Side-chain replacements in a nanobody against a Rhizobium DUF6894 protein

The starting design is a nanobody that rests all three of its CDR loops on a DUF6894 domain-containing protein from an unclassified Rhizobium. Every structure and binding effect here is computed, and none has been measured. Residues are numbered sequentially along each chain, with no antibody numbering scheme.

Target sequence: MPIYFLHIRHSDSVDEDLEGASFDTLDEATSNAAGALRELVAQNLRAARQIDIYGIEITDPTGAVVASVSVEDAVLRELYQKDR

Starting nanobody: QVQLVESGGGSVQAGGSLRLSCAASGNTYGLLSMGWFRQAPGKEREGVAALRTFFNRTYYADSVKGRFTVSLDNAKNTVYLQMNSLKPEDTALYYCAAAERMRRYSPLSPEQYDYWGQGTQVTVSA

Here is the predicted structure of the unmutated complex.
């Protein structure tokens, strides 16, 4: 299974994911990242608190950026993707 | 400011089970790592189990794998340590720890953590 590294982007810094995790596909890694961002937003909205995490950069073992997920994309994609 | 309060410690016979709780309060949003450590008299504090909470990734010391389970209740800001098949060598003061960042340390390393609880005693008799 491929290993991906999910680095957490703060407003002025990045928390590097040194351990990484195995996913069957990049799409699964991306979905995992988006889900984590949505949960963060949900918790902070209920508490009316600001957040300092803005997105996740996903790299492969060579350090190449293979995907990027923003908080905006994770949240807005769910809220506005439905055809209603 | 984050405060951590452990509970659930006590005395049990070998083979028994205990469930520790660590309630986090204060500015807890943005905590990226939480963990359980233990220290027996005359020994160094050692990592037992930990979470990278944002991704819900778990890590265990080899001595507790298969016996202990760490978990998180995000709604309550509470991390748990389910300890099964307890042995006398598990006797220690158990500490909860938390960090706001995923520093360049192992999740089982004390240097990773900024906040510590007061500890809860676990005693396992033969």
């Amino acid at each position: 299974m491929p290993i991906y590294f999910l680095h957490i982007r703060h407003s002025d810094s990045v928390d590097e994911d040194l351990e990484g995790a195995s996913f069957d596909t990049l799409d699964e890694a991306t979905s995992n990242a988006a889900g984590a961002l949505r949960e963060l937003v949900a918790q902070n909205l209920r508490a009316a608190r600001q957040i300092d995490i803005y997105g996740i950069e996903i790299t492969d073992p060579t350090g190449a950026v293979v995907a990027s997920v923003s908080v905006e994309d994770a949240v807005l994609r769910e809220l506005y993707q439905k055809d209603r | 400011q984050v405060q951590l309060v452990e509970s659930g410690g006590g005395s049990v016979q070998a083979g028994g089970s205990l469930r520790l709780s660590c309630a986090a309060s204060g500015n807890t949003y943005g905590l990226l790592s939480m963990g359980w450590f233990r220290q027996a008299p005359g020994k160094e504090r050692e990592g037992v189990a930990a979470l990278r909470t944002f991704f819900n990734r778990t890590y265990y010391a080899d001595s507790v794998k298969g016996r202990f389970t760490v978990s998180l209740d995000n709604a309550k800001n509470t991390v748990y340590l389910q300890m099964n098949s307890l042995k006398p060598e598990d006797t220690a003061l158990y500490y909860c720890a938390a960090a706001e960042r995923m520093r360049r340390y192992s999740p089982l390393s004390p240097e990773q953590y900024d906040y510590w609880g007061q500890g809860t005693q676990v005693t396992v008799s033969a």

In CDR1, Y29 lies against the target's Q43, A47 and R49, near the end of a helix. In CDR2, F54 and F55 cover a hydrophobic patch between that helix and the target's strands, while R52 and R57 form salt bridges with the target's E19 and D17. CDR3 runs along an acidic strand, where its R101 pairs with the target's D15.

The first mutant combines Y29Q with F54S, removing the tyrosine at the helix end and a ring that covers the target's I8, A36, L37, L40 and I56. It scores below the starting design. The pose shifts, and Q29 hydrogen bonds to the target's R46, but S54 reaches only the helix, at A36, E39 and L40. Lost hydrophobic contact may contribute, as may the loss of the binder's original salt bridges to E19 and D17, although R52 takes over at D17.

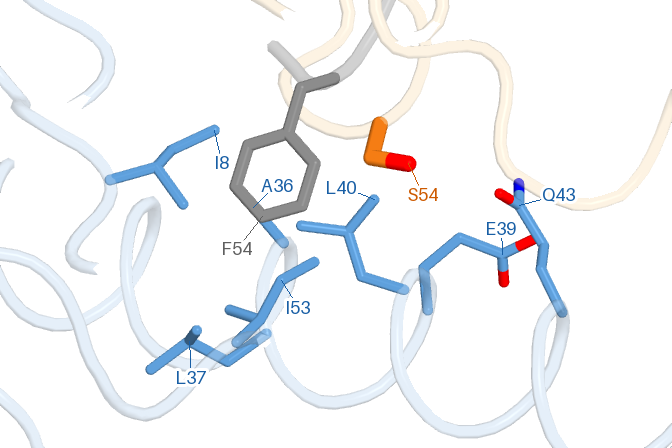
F54S near the target's I8, A36 and L40, with the old side chain in gray, the new one in orange and target residues in blue. The close-ups each come from a single predicted structure, whose polar contacts are dashed; the discussion ignores those that don't recur across predictions.

Y29S and R57K shrink the residue lying on the target's Q43, A47 and R49 and exchange the arginine that touches its D17 and A21. The pair is predicted to weaken binding greatly. No reliable pose emerges, so there are no new contacts to read. Lysine keeps the charge but lacks arginine's broad hydrogen-bonding group, which is one possible cost.

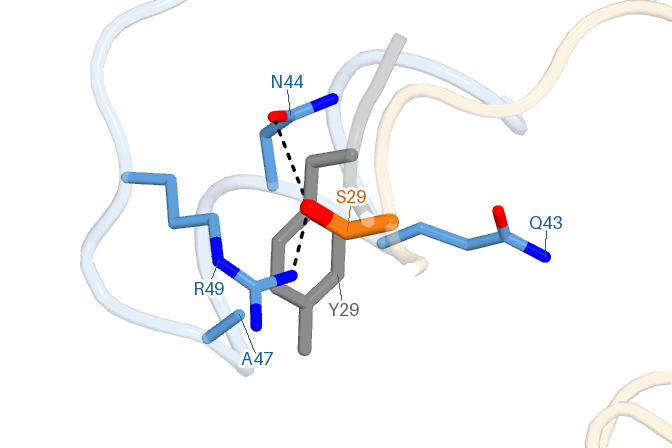
Y29S beside the target's Q43, A47 and R49.

Y29L and M102L put leucine at the helix-end position and in CDR3, where methionine touches the target's I8, D15 and D17. This mutant is less likely to bind than the start, by the model. L29 touches only R49, and L102 keeps the backbone hydrogen bond to D15 but loses I8 and D17. The shorter, branched side chains seem to cover less of this surface.

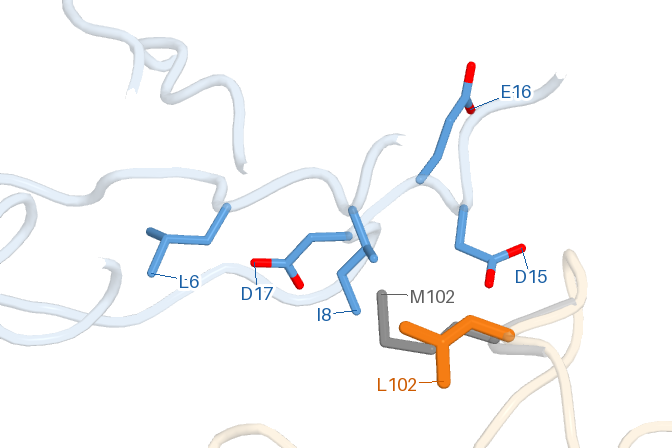
M102L with the target's I8, D15 and D17.

Y29F removes the hydroxyl from that same tyrosine, and S33T changes a CDR1 residue with no lasting target contact. Together they are predicted to strengthen binding, and both carry forward into the best design so far. F29 now rests on the target's N44 and R49, while T33 stays out of contact. The ring may sit more comfortably, or threonine may steady the loop, but the contacts do not settle which.

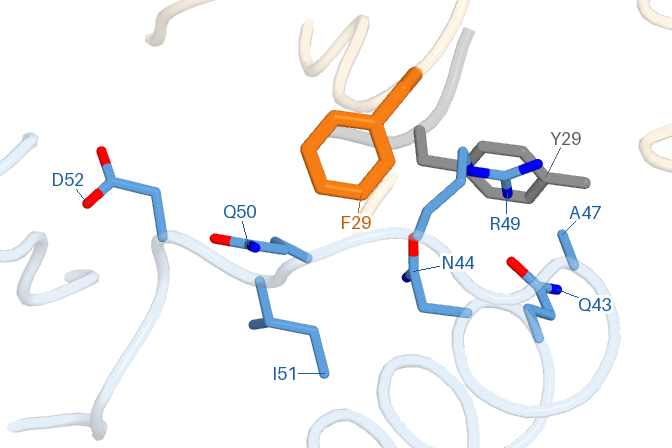
Y29F among the target's Q43, N44, A47 and R49.

The next mutant carries F29Q, F54Y and M102H, altering the ring on the target's N44 and R49, the ring in its hydrophobic patch and the methionine on its acidic strand. It scores far below the best design so far. In a shifted pose, Q29 only grazes the helix, Y54 loses the target's I8, I53 and I56, and H102 loses the backbone bond to D15. The binder's R101 also lets go of H10 and S13, suggesting a loosening across all three loops.

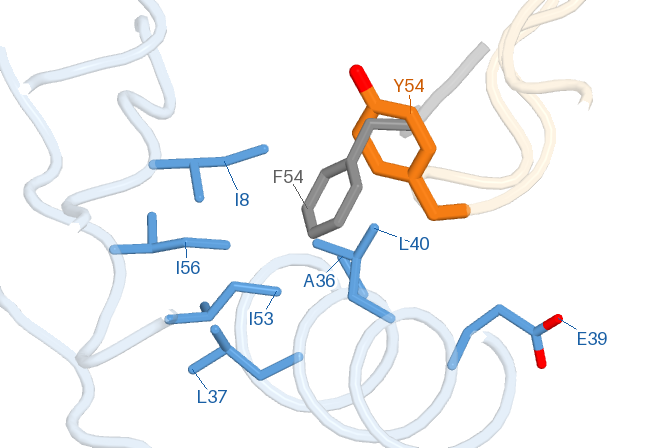
F54Y near the target's I8, A36, L40 and I56.

L32E changes a CDR1 leucine that brushes the target's I8, H10 and D15, and R104Y changes a CDR3 arginine that forms a salt bridge with its E16 and touches L18. By the model, this mutant is much less likely to bind, and its placement is uncertain. Adding a negative charge and removing a positive one beside an acidic strand plausibly work in the same unfavorable direction.

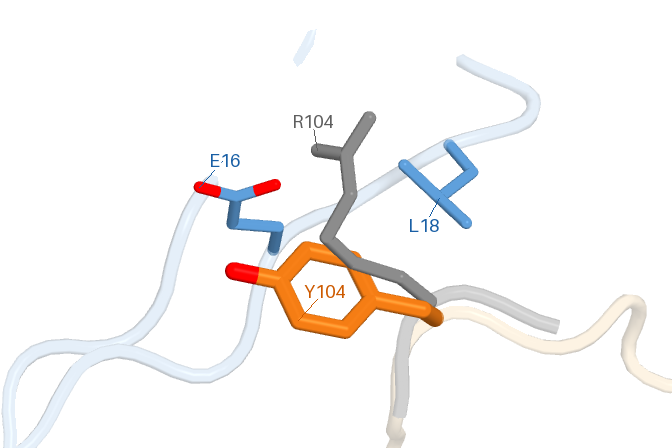
R104Y next to the target's E16 and L18.

R57I and R101M replace two arginines, one paired with the target's D17 and the other bonded to its H10, S13 and D15. The prediction is a large weakening of binding. I57 settles on the target's A21 and F23, and R52 moves from E19 to D17, but M101 hardly reaches D15. Methionine has length without charge, so it probably cannot stand in for arginine at this polar site.

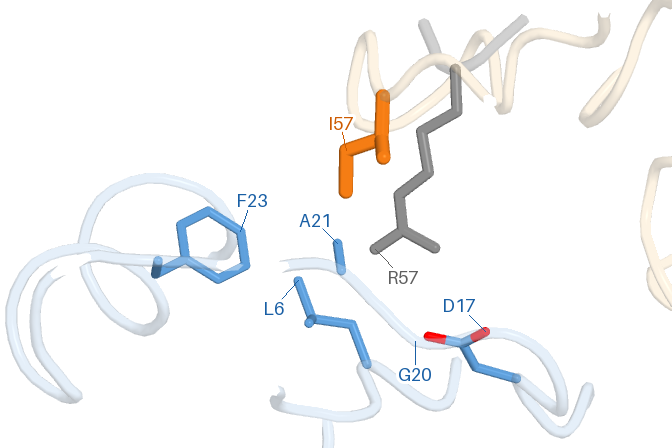
R57I with the target's D17, A21 and F23.

R52L and R101S take away the arginine paired with the target's E19 and, again, the one at H10, S13 and D15. The mutant scores far below the best design so far, and the model cannot place it with confidence. Neither new side chain can form a salt bridge, a likely handicap on this acidic surface.

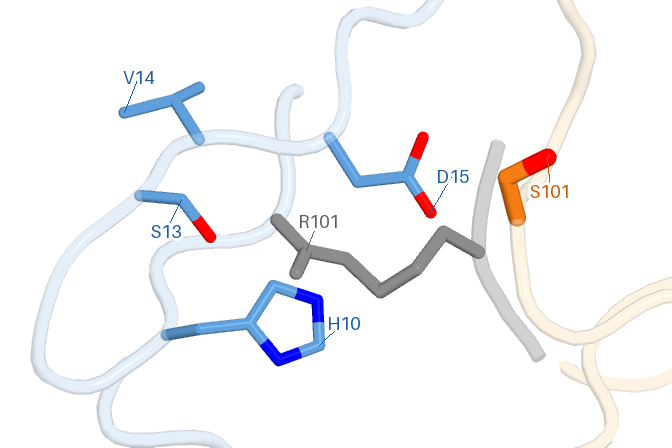
R101S near the target's H10, S13 and D15.

F55L and R57K change neighboring parts of CDR2: the ring on the target's L6, I8, A36 and I56, and the arginine on its D17. They are predicted to weaken binding sharply, leaving no dependable pose. Leucine may fill the patch less well than a flat ring, though R57K has now appeared in both this mutant and an earlier one with a large drop.

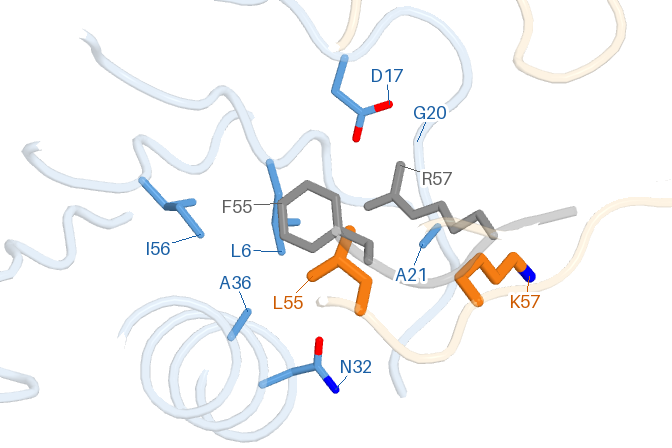
F55L and R57K with the target's L6, D17, A36 and I56.

F29Y, F54G and F55Y alter the ring on the target's N44 and R49 and both rings in its hydrophobic patch. This mutant scores about level with the best design so far, which stays in place. Y29 moves to the target's Q50 and D52, and G54 only skims the helix. Y55 keeps L6, I8 and A36 and hydrogen bonds to the backbone of L6, while the binder's G30 and L32 gain contacts with the target's N44 and L40. Those gains may offset the missing ring, which is evidently dispensable at 54 in this setting.

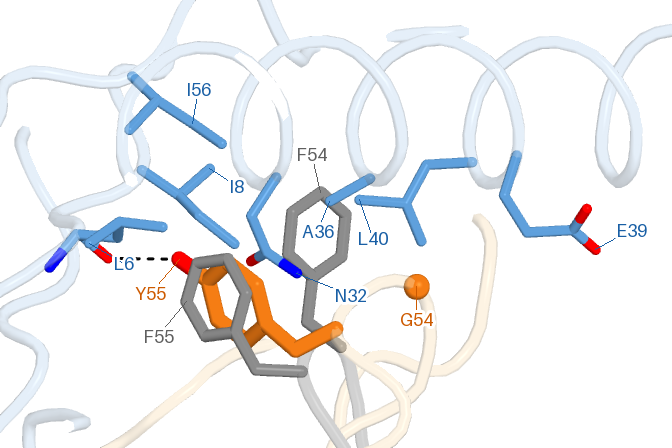
F55Y and F54G near the target's L6, I8, A36 and L40.

T53I in CDR2 and D114N in CDR3 both change residues with no steady hold on the target. The mutant is far more likely to bind, by the model, and becomes the best design so far. Neither new residue makes a steady contact, yet the pose shifts. The binder's F29 leaves N44 for Q43 and A47, bonding to Q43 through its backbone, while R52 leaves E19 and F54 leaves I8. The contacts do not explain the size of the gain. Altered loop shape or one less negative charge could be responsible.

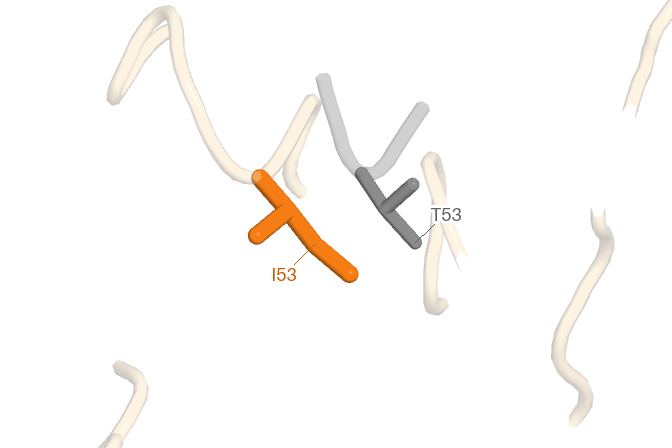
T53I, with no target residue close enough to be drawn.

N27K and S106N change residues at the rim, which lightly touch the target's R49 and E19, respectively. The pair scores far below the best design so far and yields no trustworthy pose. Lysine could be repelled by R49, and asparagine could disturb CDR3, but such faint original contacts offer little evidence.

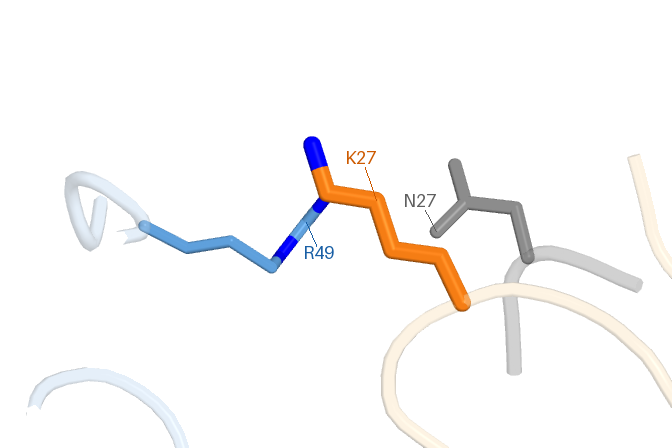
N27K near the target's R49, with the mutant laid onto the earlier design's pose.

R52L replaces an arginine that now pairs with the target's D17 and bonds to the backbone of its L6, while N114D restores an aspartate away from the interface. Binding is predicted to be much weaker. Neither new residue holds the target, the pose shifts, and the binder's F29 loses its backbone bond to Q43, although R57 picks up D17. Losing the anchor at 52 is a plausible cause, but the reversal at 114 may matter too.

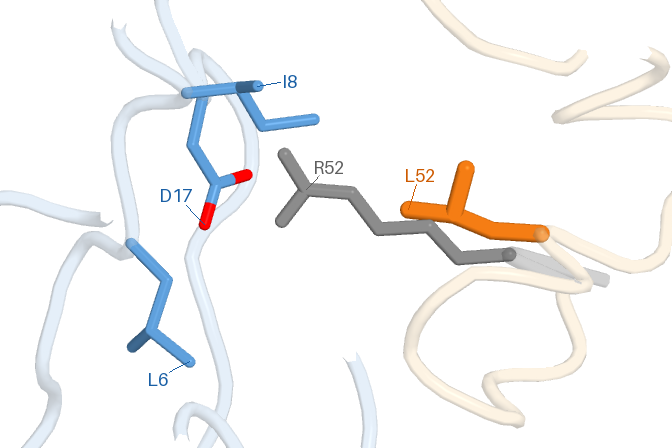
R52L beside the target's L6, I8 and D17.

F29E, F54N and Y105F change three aromatic residues. F29 lies on the target's Q43, A47 and R49, F54 on its A36, E39, L40 and Q43, and Y105 on its D17 and E19, with backbone bonds to E16 and L18. The mutant scores above the best design so far and takes its place. E29 forms a salt bridge with R46, N54 hydrogen bonds to Q43, and the binder's L31 adds a backbone bond to Q43, while F105 keeps the tyrosine's contacts. In this pose, polar partners appear to suit the polar face of the helix, though no single replacement can take the credit.

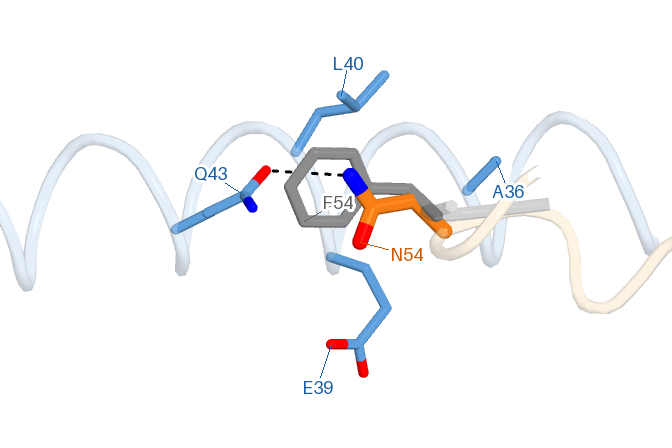
F54N against the target's A36, E39, L40 and Q43.

N54F, M102L and F105R replace the asparagine bonded to the target's Q43, a methionine now barely reaching its D15, and the phenylalanine along E16 to E19. The model finds this mutant far less likely to bind. F54 packs on the helix and L102 bonds to D15 through its backbone, but R105 loses the backbone pairing and only brushes L18. The binder's E29 also loses R46 and its bond to Q43. Positive charge at 105 apparently does not make up for the lost fit.

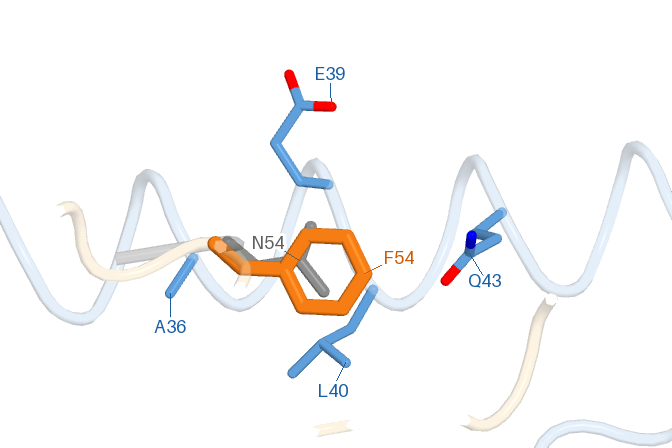
N54F with the target's A36, E39, L40 and Q43.

G30R and N54F change a CDR1 glycine that grazes the target's Q43 and R49, along with the same asparagine on Q43. They are predicted to weaken binding substantially. R30 brings like charge close to R49, and F54 packs on the helix without the hydrogen bond. The binder's E29 switches from R46 to R49 and loses its bond to Q43. Both mutants that restore F54 disturb E29, hinting that positions 29 and 54 work together, though each has other replacements.

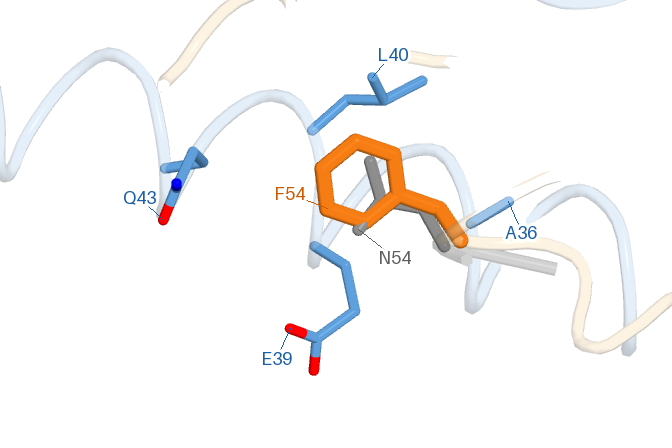
N54F alongside the target's E39, L40 and Q43.

The best design overall carries Y29E, S33T, T53I, F54N, Y105F and D114N. It scores far above the start, and its predicted interface is confident.

Final nanobody: QVQLVESGGGSVQAGGSLRLSCAASGNTEGLLTMGWFRQAPGKEREGVAALRINFNRTYYADSVKGRFTVSLDNAKNTVYLQMNSLKPEDTALYYCAAAERMRRFSPLSPEQYNYWGQGTQVTVSA

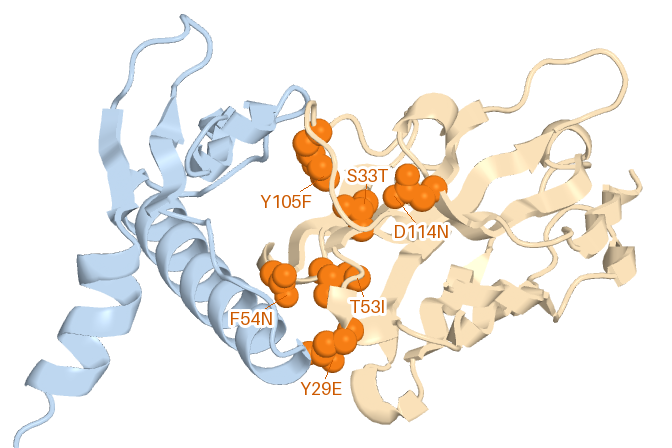
The final complex, with the target in pale blue, the binder in pale orange and side chains that differ from the start as orange spheres.

For this target, the predictions favor a binder matched to three neighboring surfaces. Along the acidic strand, they favor arginine at 101 for the target's H10, S13 and D15, arginine at 52 for its D17, and an aromatic residue at 105 whose backbone pairs with E16 and L18. On the hydrophobic patch around the target's L6, I8 and A36, they favor an aromatic ring at 55. At the helix, they favor glutamate at 29 for the target's R46 together with asparagine at 54 for its Q43, in a design that also has I53 and N114 outside the contact surface.

The predictions argue against replacing the binder's arginines at 52, 57, 101 and 104, adding negative charge near the acidic strand, or bringing positive charge toward the target's R49. Because every mutant combines replacements, these preferences are inferences, and those at 29 and 54 appear to depend on the pose.